Side-chain preferences of a minibinder against a Leptospira copper-binding protein

The target, a four-helix bundle copper-binding protein from Leptospira, has the sequence: MNRKQFVTNSAALFAGASLLSNLAAEDHKHDPSMKMSSGNSKYSKALMSAIHCKLAAELCLSHCISEMAGGDKSLGSCASSTKEVIAACDAFISLASQNSSFTKKSAQLCAEICQSCAKECKKHADHHKECKDCMESCLSCAKEMAKV

The starting design, a 94-residue minibinder, has the sequence: SFDAWFDYFEELHKQQMEYITSLSAKEIIEFMPDYRDYVAGMNNLLENLKSYLERHKDDDSPEMKRARKRFEVMKEKFKEFKRRFRQHVRDKFQ

Co-folded model of the target and the binder:
């Protein structure tokens, strides 16, 4: 099974479940263009930290969505904060990888967003491992962003 | 039928578990948007199926009894999938 088959076969599962009346299969647009660069960038540590933090935030967001679908509405602010972290980390990764003149401003914004997300995730870290992992990654990422 | 659909899910789940454990660090990064979409789709699917089974809770046919049991198995397999992917990400990025 490859990535295309994963997506296609999952869509078939959802279509089969919904075919009685309501199929809402929509095209999902995503930017898979992010590349990890190591050893050749002056931002190498910050890039690795942003990539790790983005992945932790994606897993935390997926968990928050699952828990809210199950009735736990207390994770709404955590979910919103992780979406912000994903966007900020993506921006930094793209800009730092190109040595953009905007890299430092992007790092400053990313650090602030990561600090805010860590505060939200801390409220749930004792009961939600994904929130604990995200909190720790955000704190580490904010630290590395401050050095940019 | 419910049984045919659950059979499709269980085979797909096995293949999905093998797929996510085969991913390199680079492939994990590229896969994350699709992982998120899958989790969201599964959450929606499970909520809709839960509602359907609850509306038919008084249907004691053998098909409905099996469907309720297989739905619980499906929920556990989805939790296992998320847990396994999280562990794989930790292994590749620690």
């Amino acid at each position: 099974m490859n990535r295309k088959q994963f997506v296609t076969n999952s869509a078939a599962l959802f279509a089969g479940a919904s075919l009685l009346s309501n199929l809402a299969a929509e095209d999902h647009k995503h930017d898979p263009s992010m590349k990890m660069s190591s050893g050749n960038s002056k931002y190498s540590k910050a890039l690795m930290s942003a990539i790790h933090c983005k992945l932790a935030a994606e897993l935390c967001l997926s968990h928050c969505i699952s828990e809210m679908a199950g009735g736990d509405k207390s994770l709404g602010s955590c979910a919103s904060s992780t979406k912000e972290v994903i966007a900020a980390c993506d921006a930094f990764i793209s800009l730092a990888s190109q040595n953009s003149s905007f890299t430092k401003k992007s790092a400053q914004l990313c650090a602030e967003i990561c600090q805010s997300c860590a505060k939200e995730c801390k409220k749930h870290a004792d009961h939600h491992k994904e929130c604990k992992d995200c909190m720790e990654s955000c704190l580490s990422c904010a630290k590395e962003m401050a050095k940019v | 039928s419910f049984d045919a659909w659950f059979d499709y899910f269980e085979e797909l789940h096995k293949q999905q578990m093998e797929y996510i454990t085969s991913l390199s660090a680079k492939e994990i990064i590229e896969f994350m948007p699709d992982y998120r979409d899958y989790v969201a789709g599964m959450n929606n699917l499970l909520e809709n199926l839960k509602s359907y089974l609850e509306r038919h809770k008084d249907d004691d046919s053998p098909e409905m009894k099996r469907a309720r049991k297989r739905f619980e198995v499906m929920k556990e397999k989805f939790k296992e999938f998320k847990r396994r992917f999280r562990q794989h990400v930790r292994d590749k990025f620690q």

The site has two main parts. The binder's first two helices and one residue of its third meet the target's N-terminal stretch, including R3, F6, L13 and F14, while its second and third helices cover a patch around target L55 and L59. All structures and binding effects described here, however plausible, are computed rather than measured. Each variant is compared with the reference, the best design up to that point, and substitutions always refer to the binder.

The first variant changes Y to F at position 19, where the first-helix tyrosine lies against target M1, N2, R3 and F6. Given this substitution, the binder is expected to bind no differently, and the reference stands. Phenylalanine keeps all four contacts, suggesting that the hydroxyl contributes little.

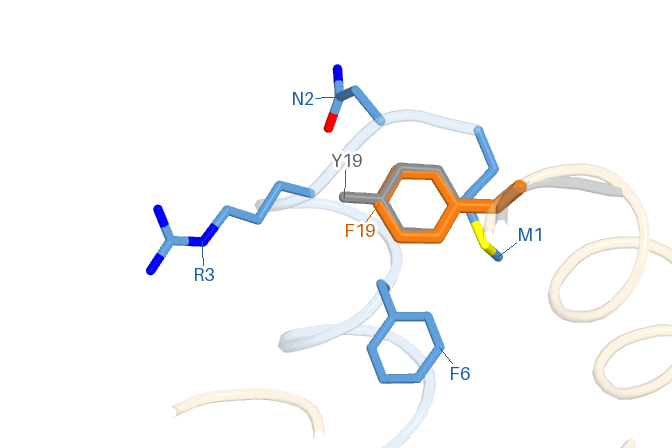
Y to F at position 19 with target M1, N2, R3 and F6, showing the old side chain in gray, the new in orange and target residues in blue. Each close-up shows one of several predicted models, with close polar atoms joined by dashes; the text goes by what most predictions agree on, which may be fewer bonds.

In the second helix, F to E at position 31 replaces a ring resting on target F6. Predicted affinity goes down, and the substitution is dropped. No reliable pose emerges, but a carboxylate is probably a poor partner for an aromatic face.

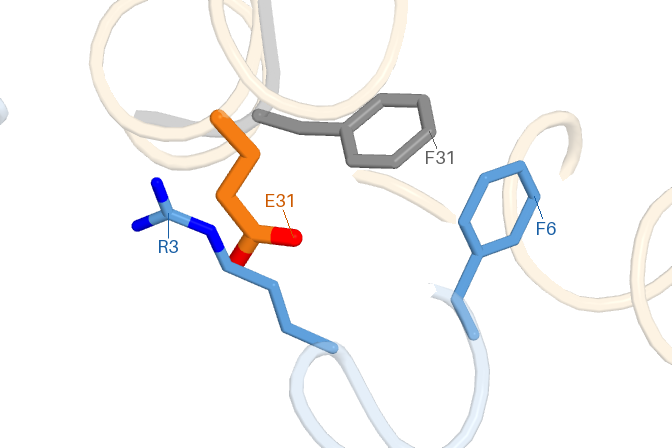
F to E at position 31, with target R3 and F6.

The next variant combines I to V at position 29, P to A at 33 and F to Y at 81. The isoleucine touches target M36 and I51, the proline has no steady partner, and the phenylalanine meets target F6. Computed affinity is diminished relative to the reference, which stays. The placement is uncertain, and no single substitution can be blamed.

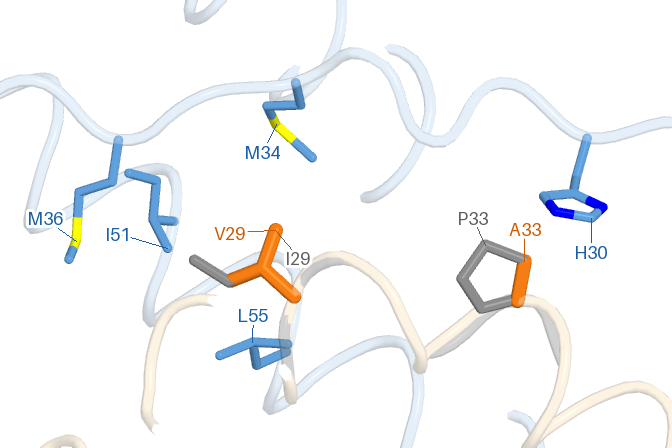
I to V at position 29 and P to A at 33, with target M36, I51 and L55.

W to F at position 5 and Y to F at 8 come with R to E at 36. The two rings flank target L13 and hydrogen-bond to the backbone of L13 and N9, respectively, while the arginine grazes target E58. The set is predicted to be neutral for binding and is not adopted. In a shifted pose both hydrogen bonds disappear, but the packing persists, position 5 adds target L20, and the glutamate has no steady contact. Nonpolar coverage may matter more here than those bonds.

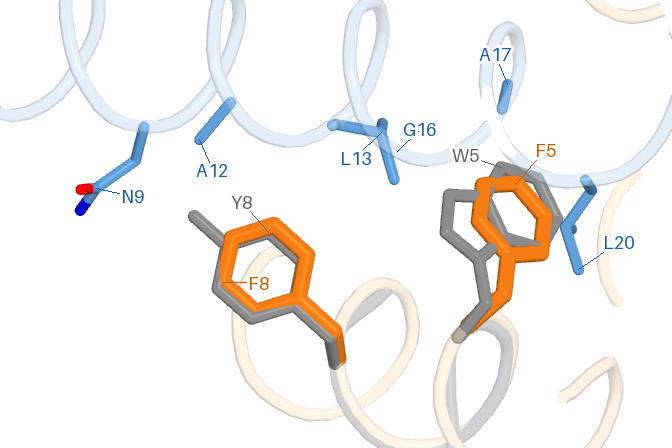
W to F at position 5 and Y to F at 8, with target N9, A12, L13 and L20.

F to Y at position 9 alters another ring touching target L13. The binder is expected to bind about as well as before, so the reference is unchanged. Tyrosine holds the same contact, and its hydroxyl apparently neither helps nor interferes.

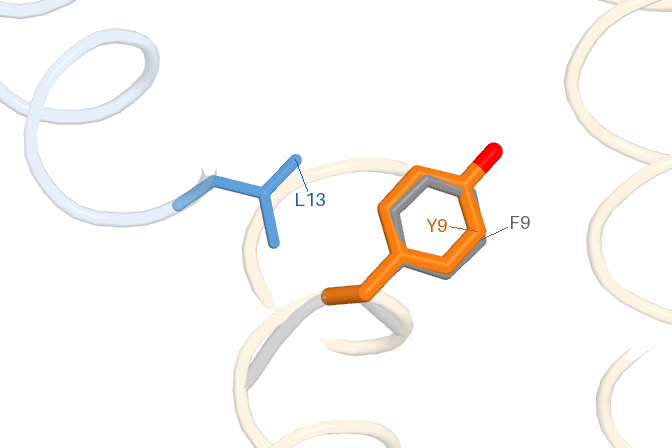
F to Y at position 9, with target L13.

R to E at position 86 reverses the charge of a third-helix residue lying against target L59, K129 and E130. Predicted affinity goes up, and this variant becomes the reference. The pose shifts, and the glutamate now rests on target M48. With no new salt bridge at this position to explain it, the gain may come from the reseating of the binder.

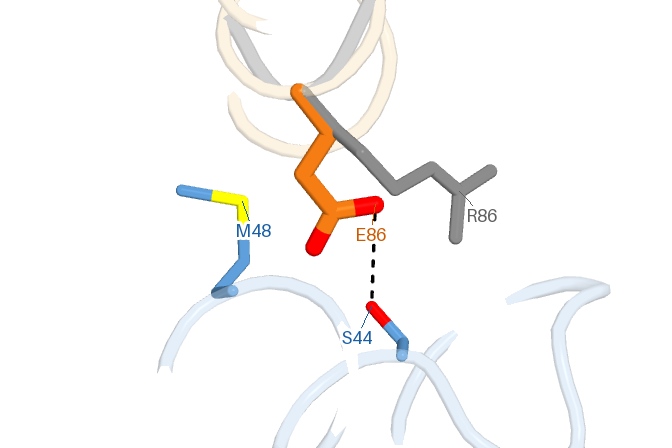
R to E at position 86, with target S44 and M48.

R to L at position 36 replaces an arginine that now lacks a steady partner. Computed affinity is retained, and the reference stays. The pose moves and binder M32 gains contact with target I51, but the leucine itself finds no lasting contact, which probably explains the lack of effect.

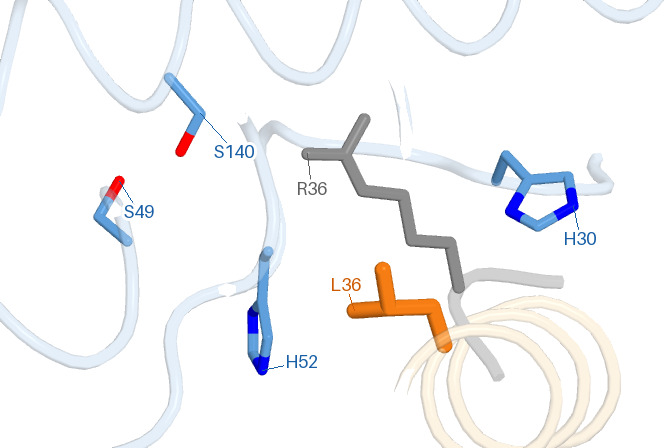
R to L at position 36, with target H30, S49, H52 and S140.

Another variant joins Y to N at position 8, Q to F at 16 and F to W at 31. The tyrosine covers target A12 and L13 and bonds to the N9 backbone, the glutamine hydrogen-bonds to target S10, and both it and the phenylalanine touch target F6. The combination is predicted to be detrimental and is discarded. No dependable pose results; crowding around target F6 and lost cover on L13 are both possible causes.

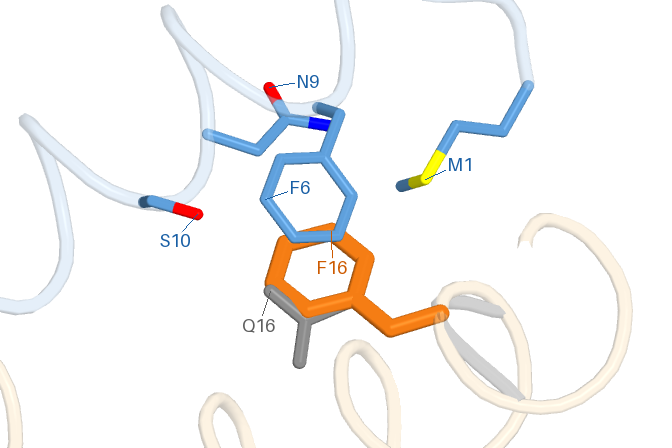
Q to F at position 16, with target M1, F6, N9 and S10.

F to Y at position 81 now appears alone, modifying the third-helix ring on target F6. With it, the binder is predicted to bind worse, and the phenylalanine stays. The pose is unresolved, but the hydroxyl may be hard to accommodate in this nonpolar cluster. It could also have contributed to the earlier loss in combination.

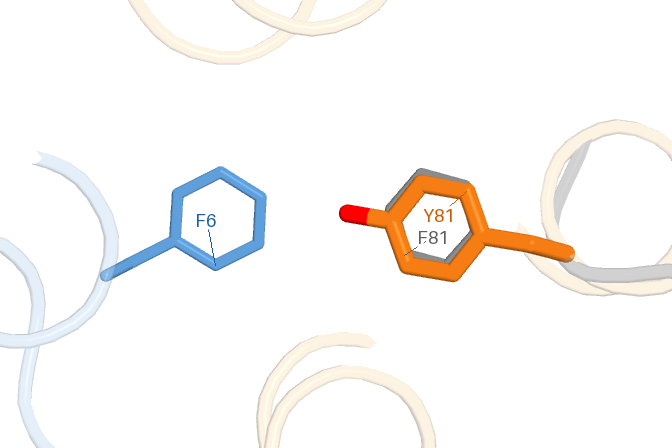
F to Y at position 81, with target F6.

D to E at position 34 accompanies R to Q at 55 and F to I at 85. The aspartate forms a salt bridge with target R3 and touches V7, the arginine hydrogen-bonds to target H28, and the phenylalanine meets target M48. Predicted affinity falls, and none is kept. Without a trustworthy pose, a displaced charge, a lost hydrogen bond and reduced packing remain equally open explanations.

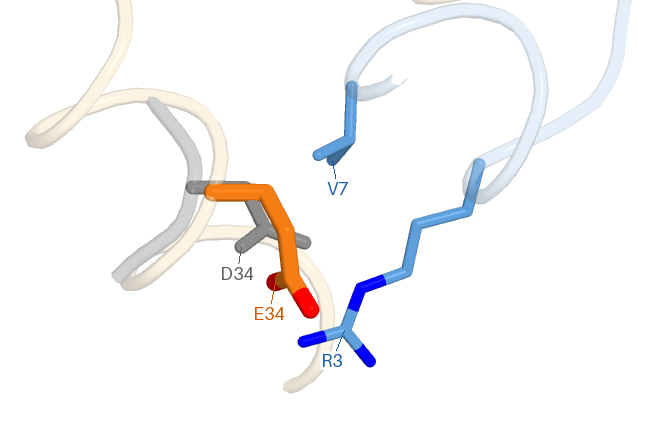
D to E at position 34, with target R3 and V7.

S to M at position 1, F to Q at 31 and R to T at 36 follow. The serine only brushes target L20, the phenylalanine sits on target F6, and the arginine has no stable contact. Computed affinity is greatly diminished, and the reference stands. No pose is dependable. Position 31 is the natural suspect, given the result with glutamate, though it is not isolated here.

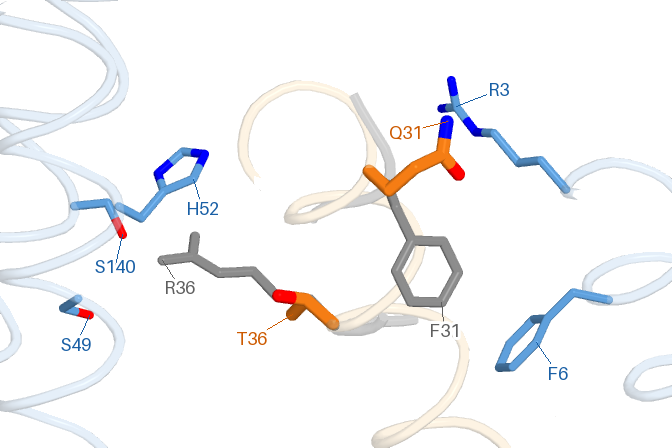
F to Q at position 31 and R to T at 36, with target R3, F6, S49 and H52.

F to M at position 81 puts a flexible chain in place of the ring against target F6. This is predicted to be detrimental to binding and is not carried forward. The model again settles on no reliable pose. Since tyrosine also loses ground, the position seems to need both the flat shape and the nonpolar character of phenylalanine.

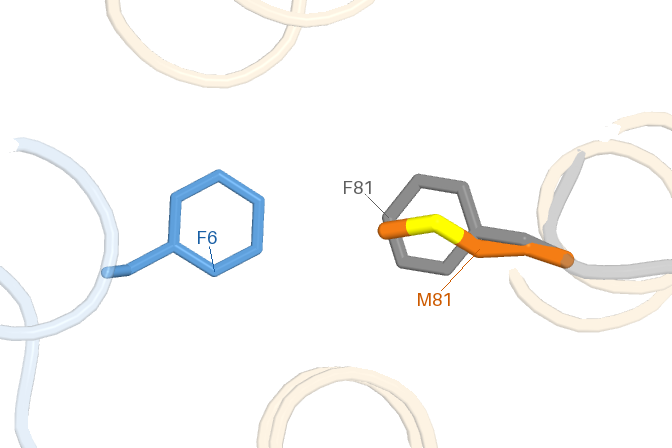
F to M at position 81, with target F6.

Y to D at position 19 is combined with L to Y at 45 and K to E at 79. The tyrosine spans target M1 to R3 and F6, the leucine contacts target L13, F14 and A17, and the lysine has no regular partner. This binder is expected to bind far worse and is set aside. Its placement is unclear, but losing one ring and forcing another into the leucine's space could each disrupt packing.

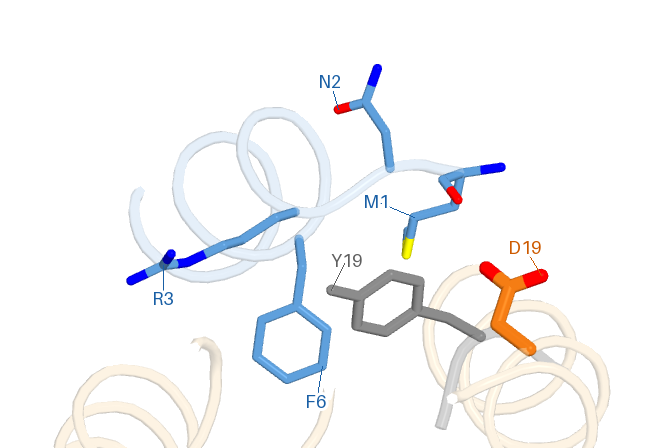
Y to D at position 19, with target M1, N2, R3 and F6.

The next substitutions are Q to H at position 16, Y to W at 19 and R to H at 83. The glutamine and tyrosine share target F6, the former also bonding to target S10, while the arginine makes no steady contact. Predicted affinity drops, leaving the reference in place. No convincing pose is found; two bulkier side chains beside target F6 may be too much.

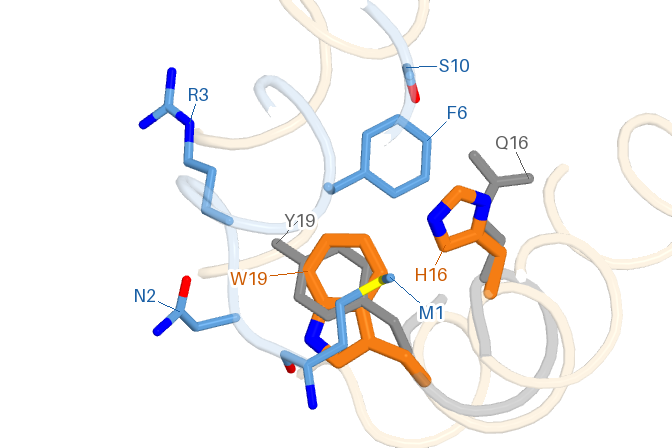
Y to W at position 19 and Q to H at 16, with target M1, R3, F6 and S10.

L to F at position 12 comes with F to W at 31 and Y to M at 52. The original residues touch target N9 and L13, F6, and S21, respectively. Computed affinity is lower than that of the reference, which is kept. The pose is uncertain. Both variants with tryptophan at 31 fare worse, hinting at limited room, though neither tests it alone.

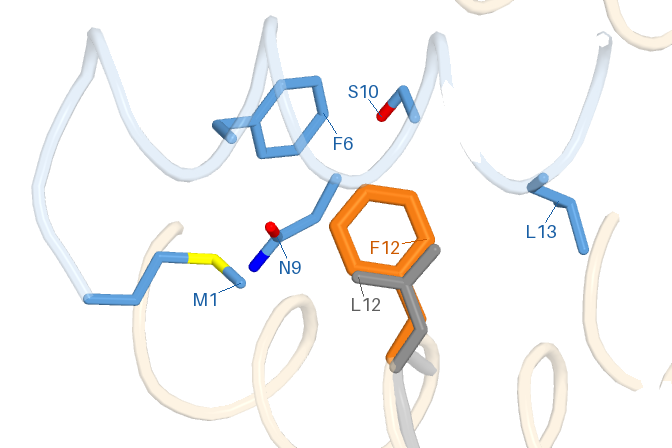
L to F at position 12, with target F6, N9, S10 and L13.

Q to E at position 16, Y to F at 19 and F to L at 93 are made together. The first two residues adjoin target F6, with the glutamine bonded to target S10, and the third lies on target L55. The set is predicted to be strongly beneficial and becomes the reference. In a shifted pose, the glutamate keeps target F6 but loses the S10 bond, and position 19 keeps its contacts. The leucine settles against target M48, S49 and H52, while binder A25, I28 and I29 also reach M48. This broader nonpolar packing may underlie the gain. Position 19's substitution was neutral alone, but credit cannot be assigned to any one change.

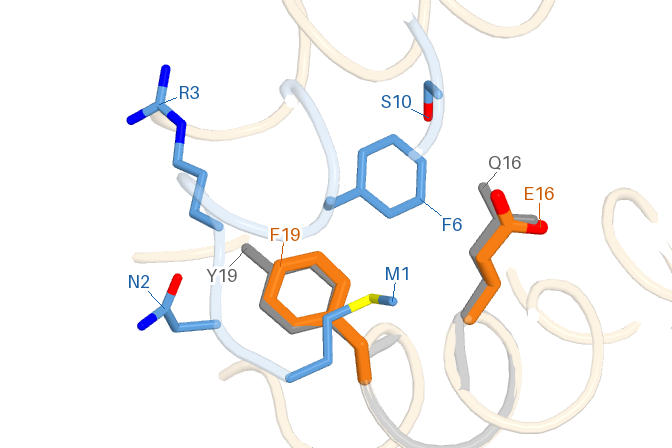
Y to F at position 19 and Q to E at 16, with target M1, R3, F6 and S10.

Y to F at position 35, K to M at 82 and F to Y at 85 act on two rings resting on target L55 and a lysine skimming target L59. Given these, the binder is predicted to bind far worse, and the reference holds. The pose shifts and both rings leave L55: position 35 merely grazes target H52, while 85 touches target M48 and hydrogen-bonds to H52. The methionine meets target M36. Binder E16 gains target M1 and a bond to S10, and binder F31 gains target R3, but binder I29 loses target I51 and binder M32 loses target M36. The new contacts apparently cannot compensate for the lost nonpolar packing.

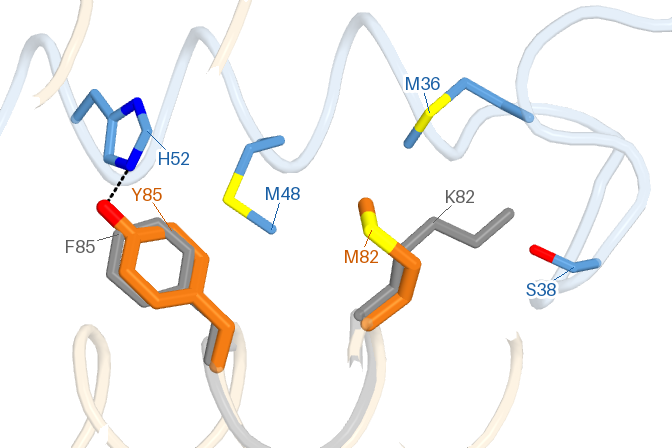
F to Y at position 85 and K to M at 82, with target M36, S38, M48 and H52.

The best design overall carries Q to E at position 16, Y to F at 19, R to E at 86 and F to L at 93. It is predicted to bind far better than the start, with a confidently modelled interface, and its sequence is: SFDAWFDYFEELHKQEMEFITSLSAKEIIEFMPDYRDYVAGMNNLLENLKSYLERHKDDDSPEMKRARKRFEVMKEKFKEFKRRFEQHVRDKLQ

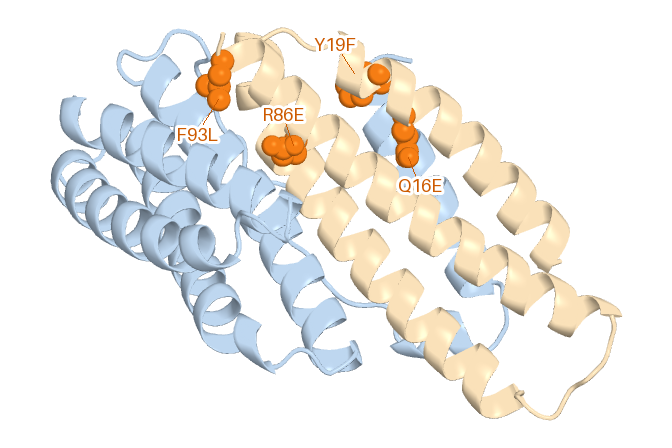
The final complex, with the target in pale blue, the binder in pale orange and side chains that differ from the start as orange spheres.

The predictions favor a binder that encloses target F6 with phenylalanine at positions 31 and 81 and either phenylalanine or tyrosine at 19, with binder D34 pairing with target R3 nearby. Around target L13, they accept more than one kind of ring at positions 5, 8 and 9. On the other patch, the favored design covers target L55 with rings at 35 and 85, and target M48 with A25, I28, I29 and L93. Its glutamate at 86 ends up hydrogen-bonded to target H52. The predictions argue against a charge at 31 and against a hydroxyl or flexible chain at 81. More tentatively, since the evidence comes from combined substitutions, they discourage extra bulk around target F6 and changes that pull the rings away from target L55.